The target is a RiboL-PSP-HEPN domain-containing protein from Bacillota.

Target sequence: MNGRYEQIINDTHEELNSIKKWINSGNQFDSKSRYLISYAVIKSSGTVEVVYKSIIFDALVEGTTQETKTYLEKMIIDSSSNPNTGNMSQMLQQISPEWRTEFDDKVNKSGEKDKLNSLVKLRNDFAHGTNITASIDTVIKYVKSAKKILDILADTVK

Starting binder sequence: MKGKATAKDAKRLIKALQDVLTGEDRKFFTEKQLEAFRELIEELKKFRPKQRKKEAKEKGLSGN

Backbone model:
């Protein structure tokens, strides 16, 4: 069921659009605008992480025992993985080499890999003390590419 | 209206920033950045949509 994932992603887009509108309301040179873009990167990367883990967890959890659900929660939901395409592929490899093959092929054909991975790089750079110089429009563009990759993931694990 | 922030946008941003200040994402921000977010929340509470484009385009015909 994709409705919950769609809502989480759409809520993030609404936040990003509100940030963009605030910046464009005469605030482009206010230092708080840069801090809002840093928030945008953190929120967007977190959204991708929650959604990709949920997609894989939901594909595995149906029809399992409670003990298995608890284990899968620990291994997937509670894992500490950055939401780049490499980590998604590695998680799929541990579950189904066939899922990984399909995912990697579709992601490569989509041409969206570099934009998602750039979002994760911005997040990692910020966490290591590097100021974010990307525009809010760049962050919005990266989230749109991330959504396309999440759609590929969801289609792959159906 | 040319994509300028509205009162609804301000309310959304207030909620988002309040959630940062009270949630787990707080750890990603310095105290300076968190204080800036508190200041921004107070600015957003006072936010009034601007009408400058409408008034400027009307060329101030009925100005005092």
């Amino acid at each position: 069921m994709n409705g919950r994932y769609e809502q989480i992603i759409n809520d993030t887009h609404e936040e990003l659009n509100s940030i963009k509108k605030w910046i464009n309301s005469g605030n482009q040179f206010d230092s708080k605008s840069r801090y809002l873009i840093s928030y945008a990167v953190i929120k967007s990367s977190g959204t991708v992480e929650v959604v990709y883990k949920s997609i894989i967890f939901d594909a595995l959890v149906e029809g399992t025992t409670q003990e298995t659900k608890t284990y899968l929660e620990k291994m997937i939901i509670d894992s500490s993985s950055n939401p780049n395409t490499g980590n998604m592929s590695q998680m799929l490899q541990q579950i189904s080499p066939e899922w990984r093959t399909e995912f990697d092929d579709k992601v490569n054909k989509s041409g969206e890999k570099d934009k998602l991975n750039s979002l994760v790089k911005l997040r990692n750079d910020f966490a290591h003390g590097t100021n974010i110089t990307a525009s809010i429009d760049t962050v919005i563009k990266y989230v749109k590419s991330a959504k396309k990759i999440l759609d590929i993931l969801a289609d792959t694990v159906k | 209206m040319k994509g300028k922030a509205t009162a609804k946008d301000a309310k959304r941003l207030i909620k988002a920033l309040q959630d940062v200040l009270t949630g787990e994402d707080r750890k990603f921000f310095t105290e300076k950045q968190l204080e800036a977010f508190r200041e921004l929340i107070e600015e957003l509470k006072k936010f009034r949509p601007k009408q400058r484009k409408k008034e400027a385009k009307e060329k101030g015909l009925s100005g005092n």

All structures and effects on binding here are computed rather than measured, reflecting how a structure prediction model judges each interface.

Q: With the starting minibinder as the parent sequence, what does p.Phe37Tyr in helix 3 do?

A: The modelled interface deteriorates, and the parent sequence stays. Binder Phe37 rests against target Tyr35. Tyrosine keeps that contact and adds a hydrogen bond to the Tyr35 backbone. Nearby, binder Phe29 gains contact with target Ile42, while binder Phe28 loses target Arg123. The new bond may not repay the cost of fitting a polar hydroxyl among these aromatic rings.

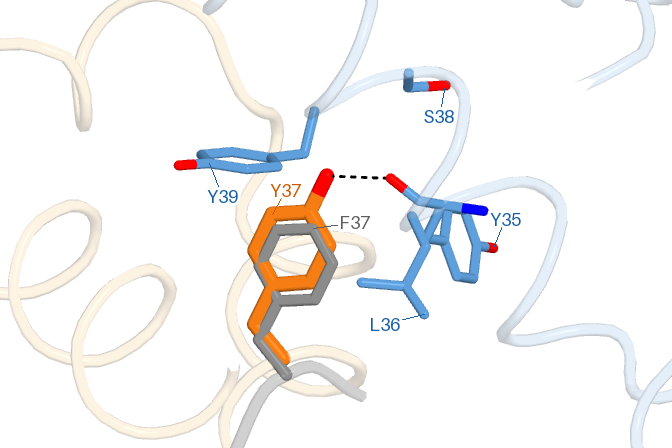
Binder replacement p.Phe37Tyr, with the old side chain in gray, the new one in orange, and target Tyr35, Leu36, Ser38 and Tyr39 in blue. The close-ups each come from a single predicted structure, whose polar contacts are dashed; only those that persist from model to model count as bonds in the text.

Q: How does the charge reversal p.Lys32Glu in the binder's helix 3 fare?

A: It comes out ahead in the prediction and becomes the parent sequence. Lysine and glutamate both only graze target Tyr35. Binder Phe28 picks up target Ala127, and binder Lys4 loses a hydrogen bond to the backbone of target Asn24. These contacts do not clearly explain the gain, though an acidic group may suit this lysine-rich binder.

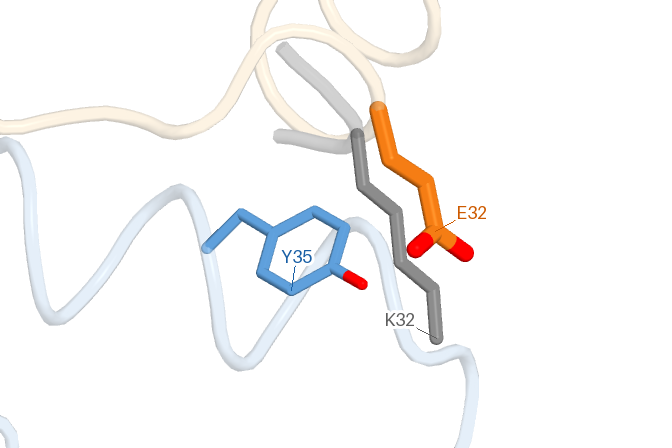
Binder replacement p.Lys32Glu beside target Tyr35.

Q: What follows from p.Gly3Ala/p.Arg12His/p.Leu17Gln, in the opening loop and helix 1?

A: The variant is far less likely to bind, by the model, and is dropped. In the parent sequence, Gly3 brushes target Lys21 and Asn24, and Leu17 lies against target Leu36. Binder Arg12 runs along target Glu14 and Glu15, forming a salt bridge with Glu14 and a hydrogen bond with Ser18. The variant cannot be placed reliably on the target. Losing a charge pair and making a hydrophobic contact polar are both plausible causes, but their effects cannot be separated.

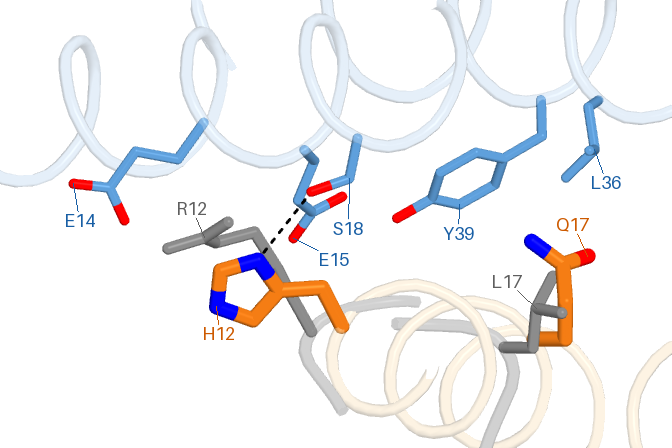
Binder replacements p.Arg12His/p.Leu17Gln with target Glu14, Glu15, Ser18, Leu36 and Tyr39.

Q: What is the effect of p.Lys46Ala in helix 3?

A: The modelled interface improves, so Ala46 joins Glu32 in the parent sequence. Neither side chain at position 46 has a lasting contact with the target. Binder Gln33 gains packing against target Phe126, while binder Asp25 and Phe28 lose it against target Ile42 and Ala127, respectively. The benefit is presumably indirect, perhaps arising from alanine's preference for helices.

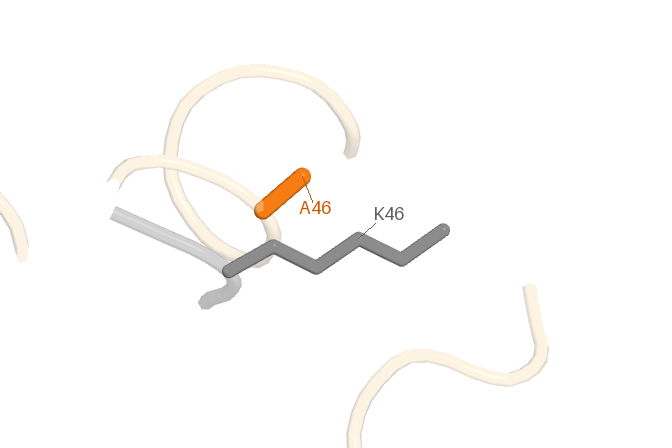
Binder replacement p.Lys46Ala, with no target residue near enough to draw.

Q: How does p.Gly3Leu, in the opening loop, compare with the parent sequence?

A: The two are about level in the prediction, and Gly3 stays. Glycine lightly touches target Lys21 and Asn24, whereas leucine meets target Ile42 with the binder docked differently. The new hydrophobic contact thus belongs to another arrangement, which offers no computed advantage.

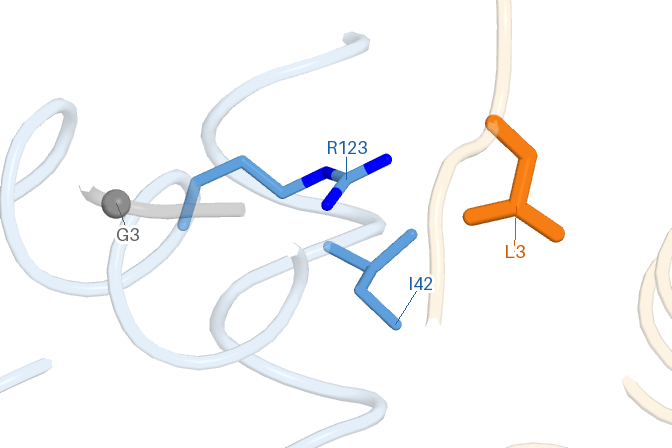
Binder replacement p.Gly3Leu near target Ile42 and Arg123, with the old binder laid onto the new pose.

Q: What happens with p.Leu40Met in helix 3?

A: Predicted binding is about the same, and Leu40 is retained. Leucine sits against target Lys32 and Leu36. The more flexible methionine instead contacts target Tyr39 and Ile42 in an altered pose, so the tie does not show that the two side chains are interchangeable at one site.

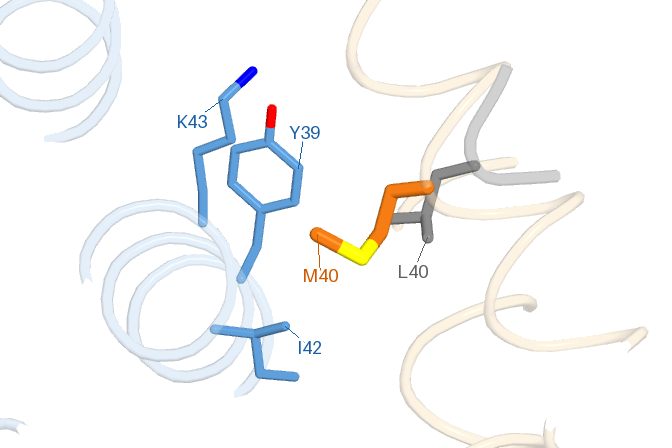
Binder replacement p.Leu40Met near target Tyr39, Ile42 and Lys43, with the old binder superimposed on the new pose.

Q: Where does p.Lys4Met, in the opening loop, leave the design?

A: It comes out far behind in the prediction and is discarded. In this comparison, binder Lys4 hydrogen-bonds to the backbone of target Asn24, a contact that comes and goes between predictions. Methionine merely skims target Ser25. Next door, binder Ala5 loses its backbone hydrogen bond with target Lys21 and its packing against Lys21 and Trp22. Binder Asp9 gains a salt bridge to target Lys21, and binder Asp25 and Phe28 reach target Ile42 and Phe126, respectively. These gains apparently fail to offset the disturbed loop.

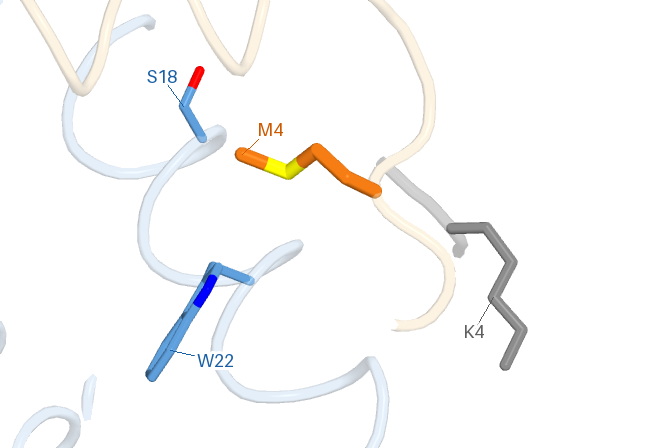
Binder replacement p.Lys4Met with target Ser18 and Trp22, the old binder overlaid on the new pose.

Q: What comes of p.Ala5Leu/p.Asp25Leu/p.Gln33Ile, spread over the opening loop and helices 2 and 3?

A: This variant is predicted to bind more tightly, and all three replacements enter the parent sequence. Leu5 keeps alanine's packing against target Lys21 and Trp22, though not its backbone hydrogen bonds to Lys21 and Ser25. Leu25 settles against target Ile42, which aspartate hardly reaches. Ile33 contacts target Tyr35 and Phe126, as glutamine does. Binder Asp9 gains packing and a salt bridge with target Lys21, and binder Glu43 is no longer close to the like-charged target Asp30, although binder Leu13 and Leu44 lose target Trp22. Matching nonpolar target surfaces with nonpolar side chains probably helps, but no single replacement can take the credit.

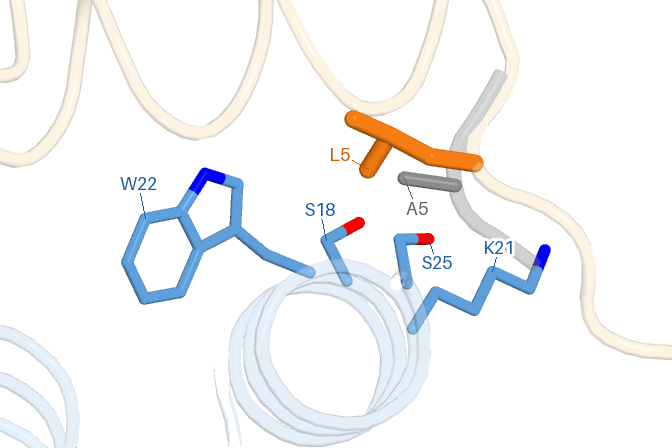
Binder replacement p.Ala5Leu with target Ser18, Lys21, Trp22 and Ser25.

Q: How does the model judge p.Ala36Gly in helix 3?

A: The variant is about as likely to bind, by the model, and is not adopted. Alanine's methyl group nestles against target Lys32 and Tyr35, which glycine scarcely touches. Binder Glu32 gains packing against target Tyr35, possibly making up the difference.

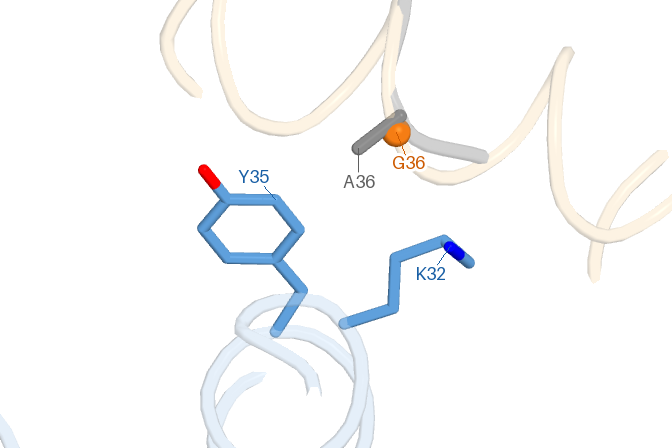
Binder replacement p.Ala36Gly beside target Lys32 and Tyr35.

Q: What does p.Glu55Asp do in helix 4?

A: The modelled interface holds steady, and Glu55 stays. Neither residue contacts the target consistently, so shortening the side chain while keeping its charge has no evident interaction to disturb.

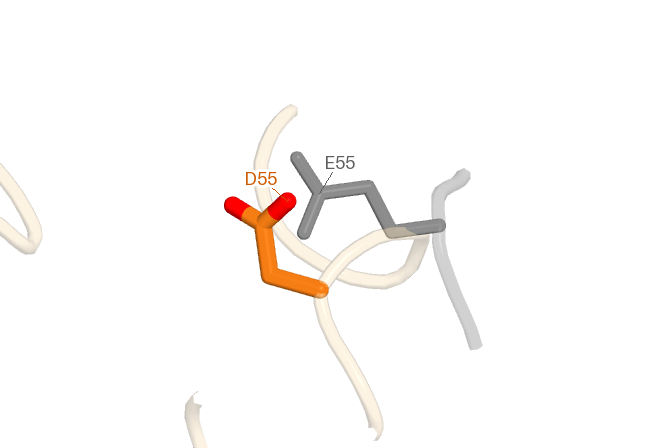
Binder replacement p.Glu55Asp, with the old binder laid onto the new pose and no target residue close enough to show.

Q: How does p.Arg12Phe/p.Ile33Thr/p.Ala36Tyr, in helices 1 and 3, turn out?

A: It is far inferior by the score, and the parent sequence stands. Phe12 still lies along target Glu14 and Glu15 but cannot make arginine's salt bridge to Glu14 or hydrogen bond to Ser18. Thr33 keeps target Tyr35 and loses Phe126, while Tyr36 touches target Lys32 and Tyr35 just as alanine does. Binder Leu25 also leaves target Ile42, and binder Glu32 loses a hydrogen bond to target Tyr35. Both the polar and the hydrophobic losses could contribute.

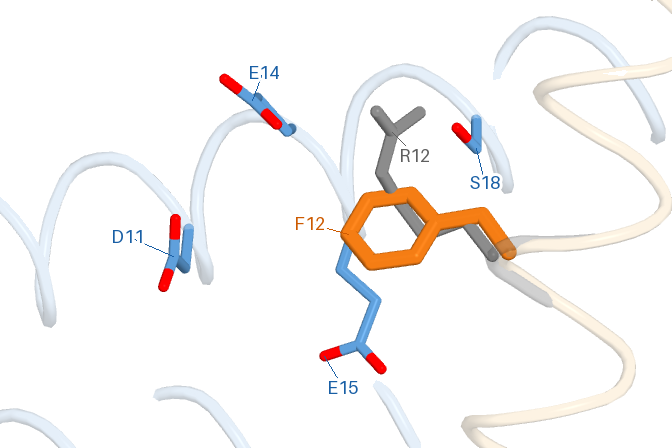
Binder replacement p.Arg12Phe with target Asp11, Glu14, Glu15 and Ser18.

Q: What is the result of p.Glu35Asp in the binder's helix 3?

A: The prediction is essentially unchanged, so the replacement is not kept. Although this helix supplies much of the interface, neither acidic side chain at position 35 steadily engages the target.

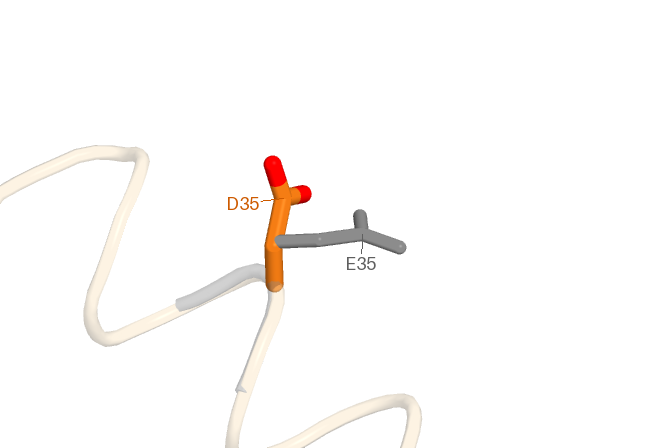
Binder replacement p.Glu35Asp, with no target residue within drawing range.

Q: What happens when helices 1 and 3 carry p.Leu13Met/p.Glu32Arg/p.Phe37Ile?

A: The variant is predicted to bind more weakly and is set aside. Met13 keeps leucine's contacts with target Ser18 and Ile19 and extends to Trp22 and Leu36. However, Arg32 only brushes target Tyr35 where glutamate forms a hydrogen bond, and Ile37 loses phenylalanine's contact with that ring. Binder Phe29 also loses target Ser38 and Ile42, and binder Ile33 loses target Phe126. A looser fit around the target's aromatic patch may outweigh methionine's added reach.

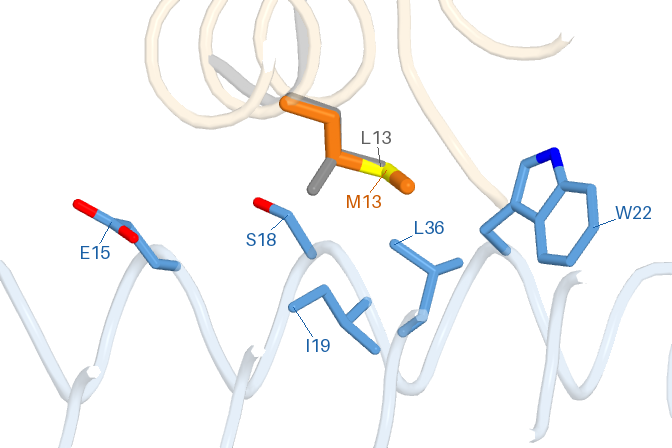
Binder replacement p.Leu13Met with target Glu15, Ser18, Ile19, Trp22 and Leu36.

Q: How does p.Lys4Gln/p.Leu13Phe/p.Ile33Asp, in the opening loop and helices 1 and 3, perform?

A: The modelled interface deteriorates sharply, and none of the replacements is kept. In the parent sequence, Lys4 now just grazes target Lys21, Leu13 fits against target Ser18 and Ile19, and Ile33 against target Tyr35 and Phe126. The model finds no dependable docking for the variant. A bulky ring at position 13, a carboxylate facing aromatic rings or the loss of Lys4 could each be responsible.

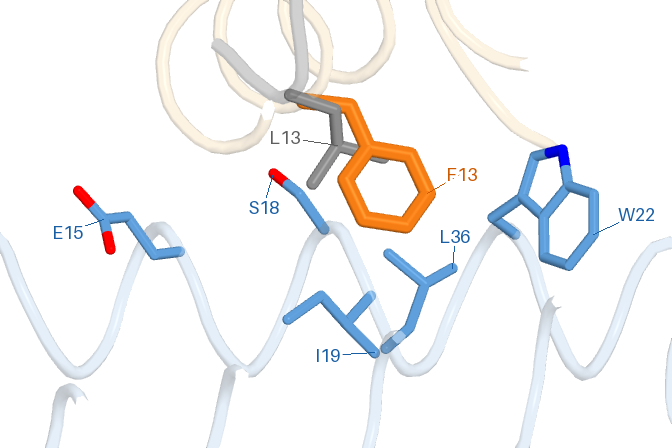
Binder replacement p.Leu13Phe with target Glu15, Ser18, Ile19, Trp22 and Leu36.

Q: What does p.Asp19Glu/p.Ala46Val/p.Lys54Ile do across helices 1, 3 and 4?

A: It roughly ties by the score, leaving the parent sequence in place. None of these positions has a persistent target contact before or after, which may be why the changes in size and charge are tolerated.

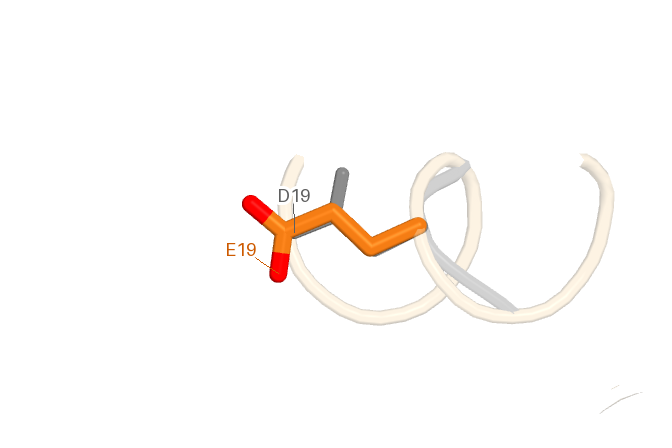
Binder replacement p.Asp19Glu, with no target residue close enough to appear.

Q: Where does p.Arg12Tyr/p.Leu17Tyr/p.Phe37Leu, in helices 1 and 3, stand against the parent sequence?

A: By the model it is much less likely to bind, and it is dropped. The original side chains supply the salt bridge to target Glu14 and the packing against target Leu36 and Tyr35, respectively. No trustworthy pose emerges for the variant, so its contacts are unknown. Tyr12 lacks arginine's charge, Tyr17 may crowd its site and Leu37 removes an aromatic ring, but none is tested alone.

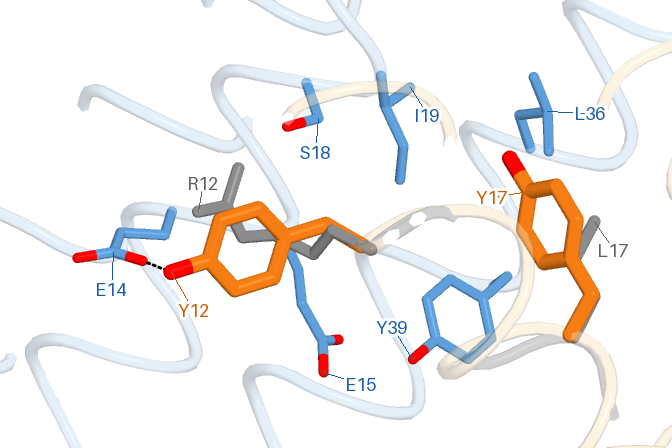
Binder replacements p.Arg12Tyr/p.Leu17Tyr with target Glu14, Glu15, Ser18, Ile19, Leu36 and Tyr39.

Q: What is the effect of the charge reversal p.Arg52Glu in helix 4?

A: Predicted binding stays about the same, and Arg52 remains. Neither side chain makes a stable contact with the target, suggesting that charge here matters little to the interface.

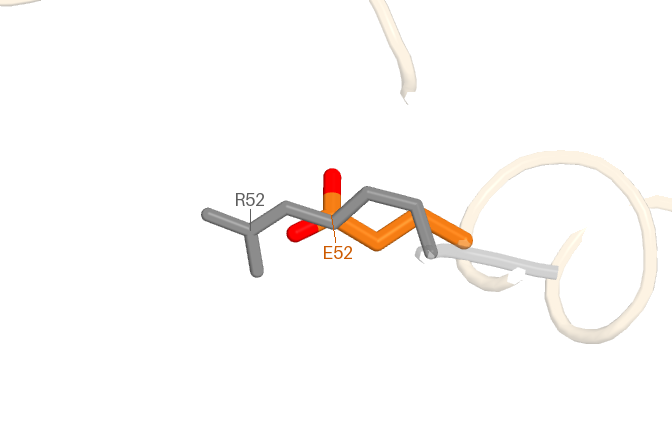
Binder replacement p.Arg52Glu, with no target residue near enough to show.

The best design overall carries p.Ala5Leu/p.Asp25Leu/p.Lys32Glu/p.Gln33Ile/p.Lys46Ala. It comes out far ahead of the starting binder in the prediction, and its interface is modelled with confidence.

Final binder sequence: MKGKLTAKDAKRLIKALQDVLTGELRKFFTEEILEAFRELIEELKAFRPKQRKKEAKEKGLSGN

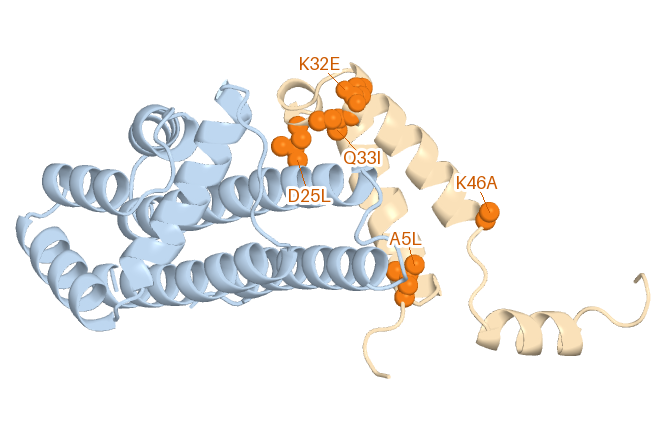
The whole final complex, with the target in pale blue, the binder in pale orange and the side chains that differ from the start as orange spheres.

For this target, the predictions favor a broad hydrophobic face flanked by complementary charges. Binder Leu25, Phe28, Phe29, Ile33 and Phe37 cover the patch formed by target Tyr35, Tyr39, Ile42 and Phe126, assisted by the smaller Ala16, Val20 and Ala36. Leucines at binder positions 5, 13, 17 and 40 cover target Ile19, Trp22 and Leu36. Binder Asp9, Arg12 and Glu43 pair with target Lys21, Glu14 and Lys32, respectively. Several of these positions are never varied, so their roles rest on the modelled structure alone. Two gains are isolated by single replacements: glutamate at binder position 32, which hydrogen-bonds to target Tyr35 in the final design, and alanine in place of lysine at 46, away from the interface.

The predictions disfavor methionine at binder position 4 and tyrosine at 37. They also argue against giving up Arg12, Leu13, Leu17 or the ring of Phe37, and against a short polar or acidic residue at 33, although that evidence comes from combined replacements. The changes tried in helix 4 make little computed difference, and an added contact does not by itself mean tighter predicted binding.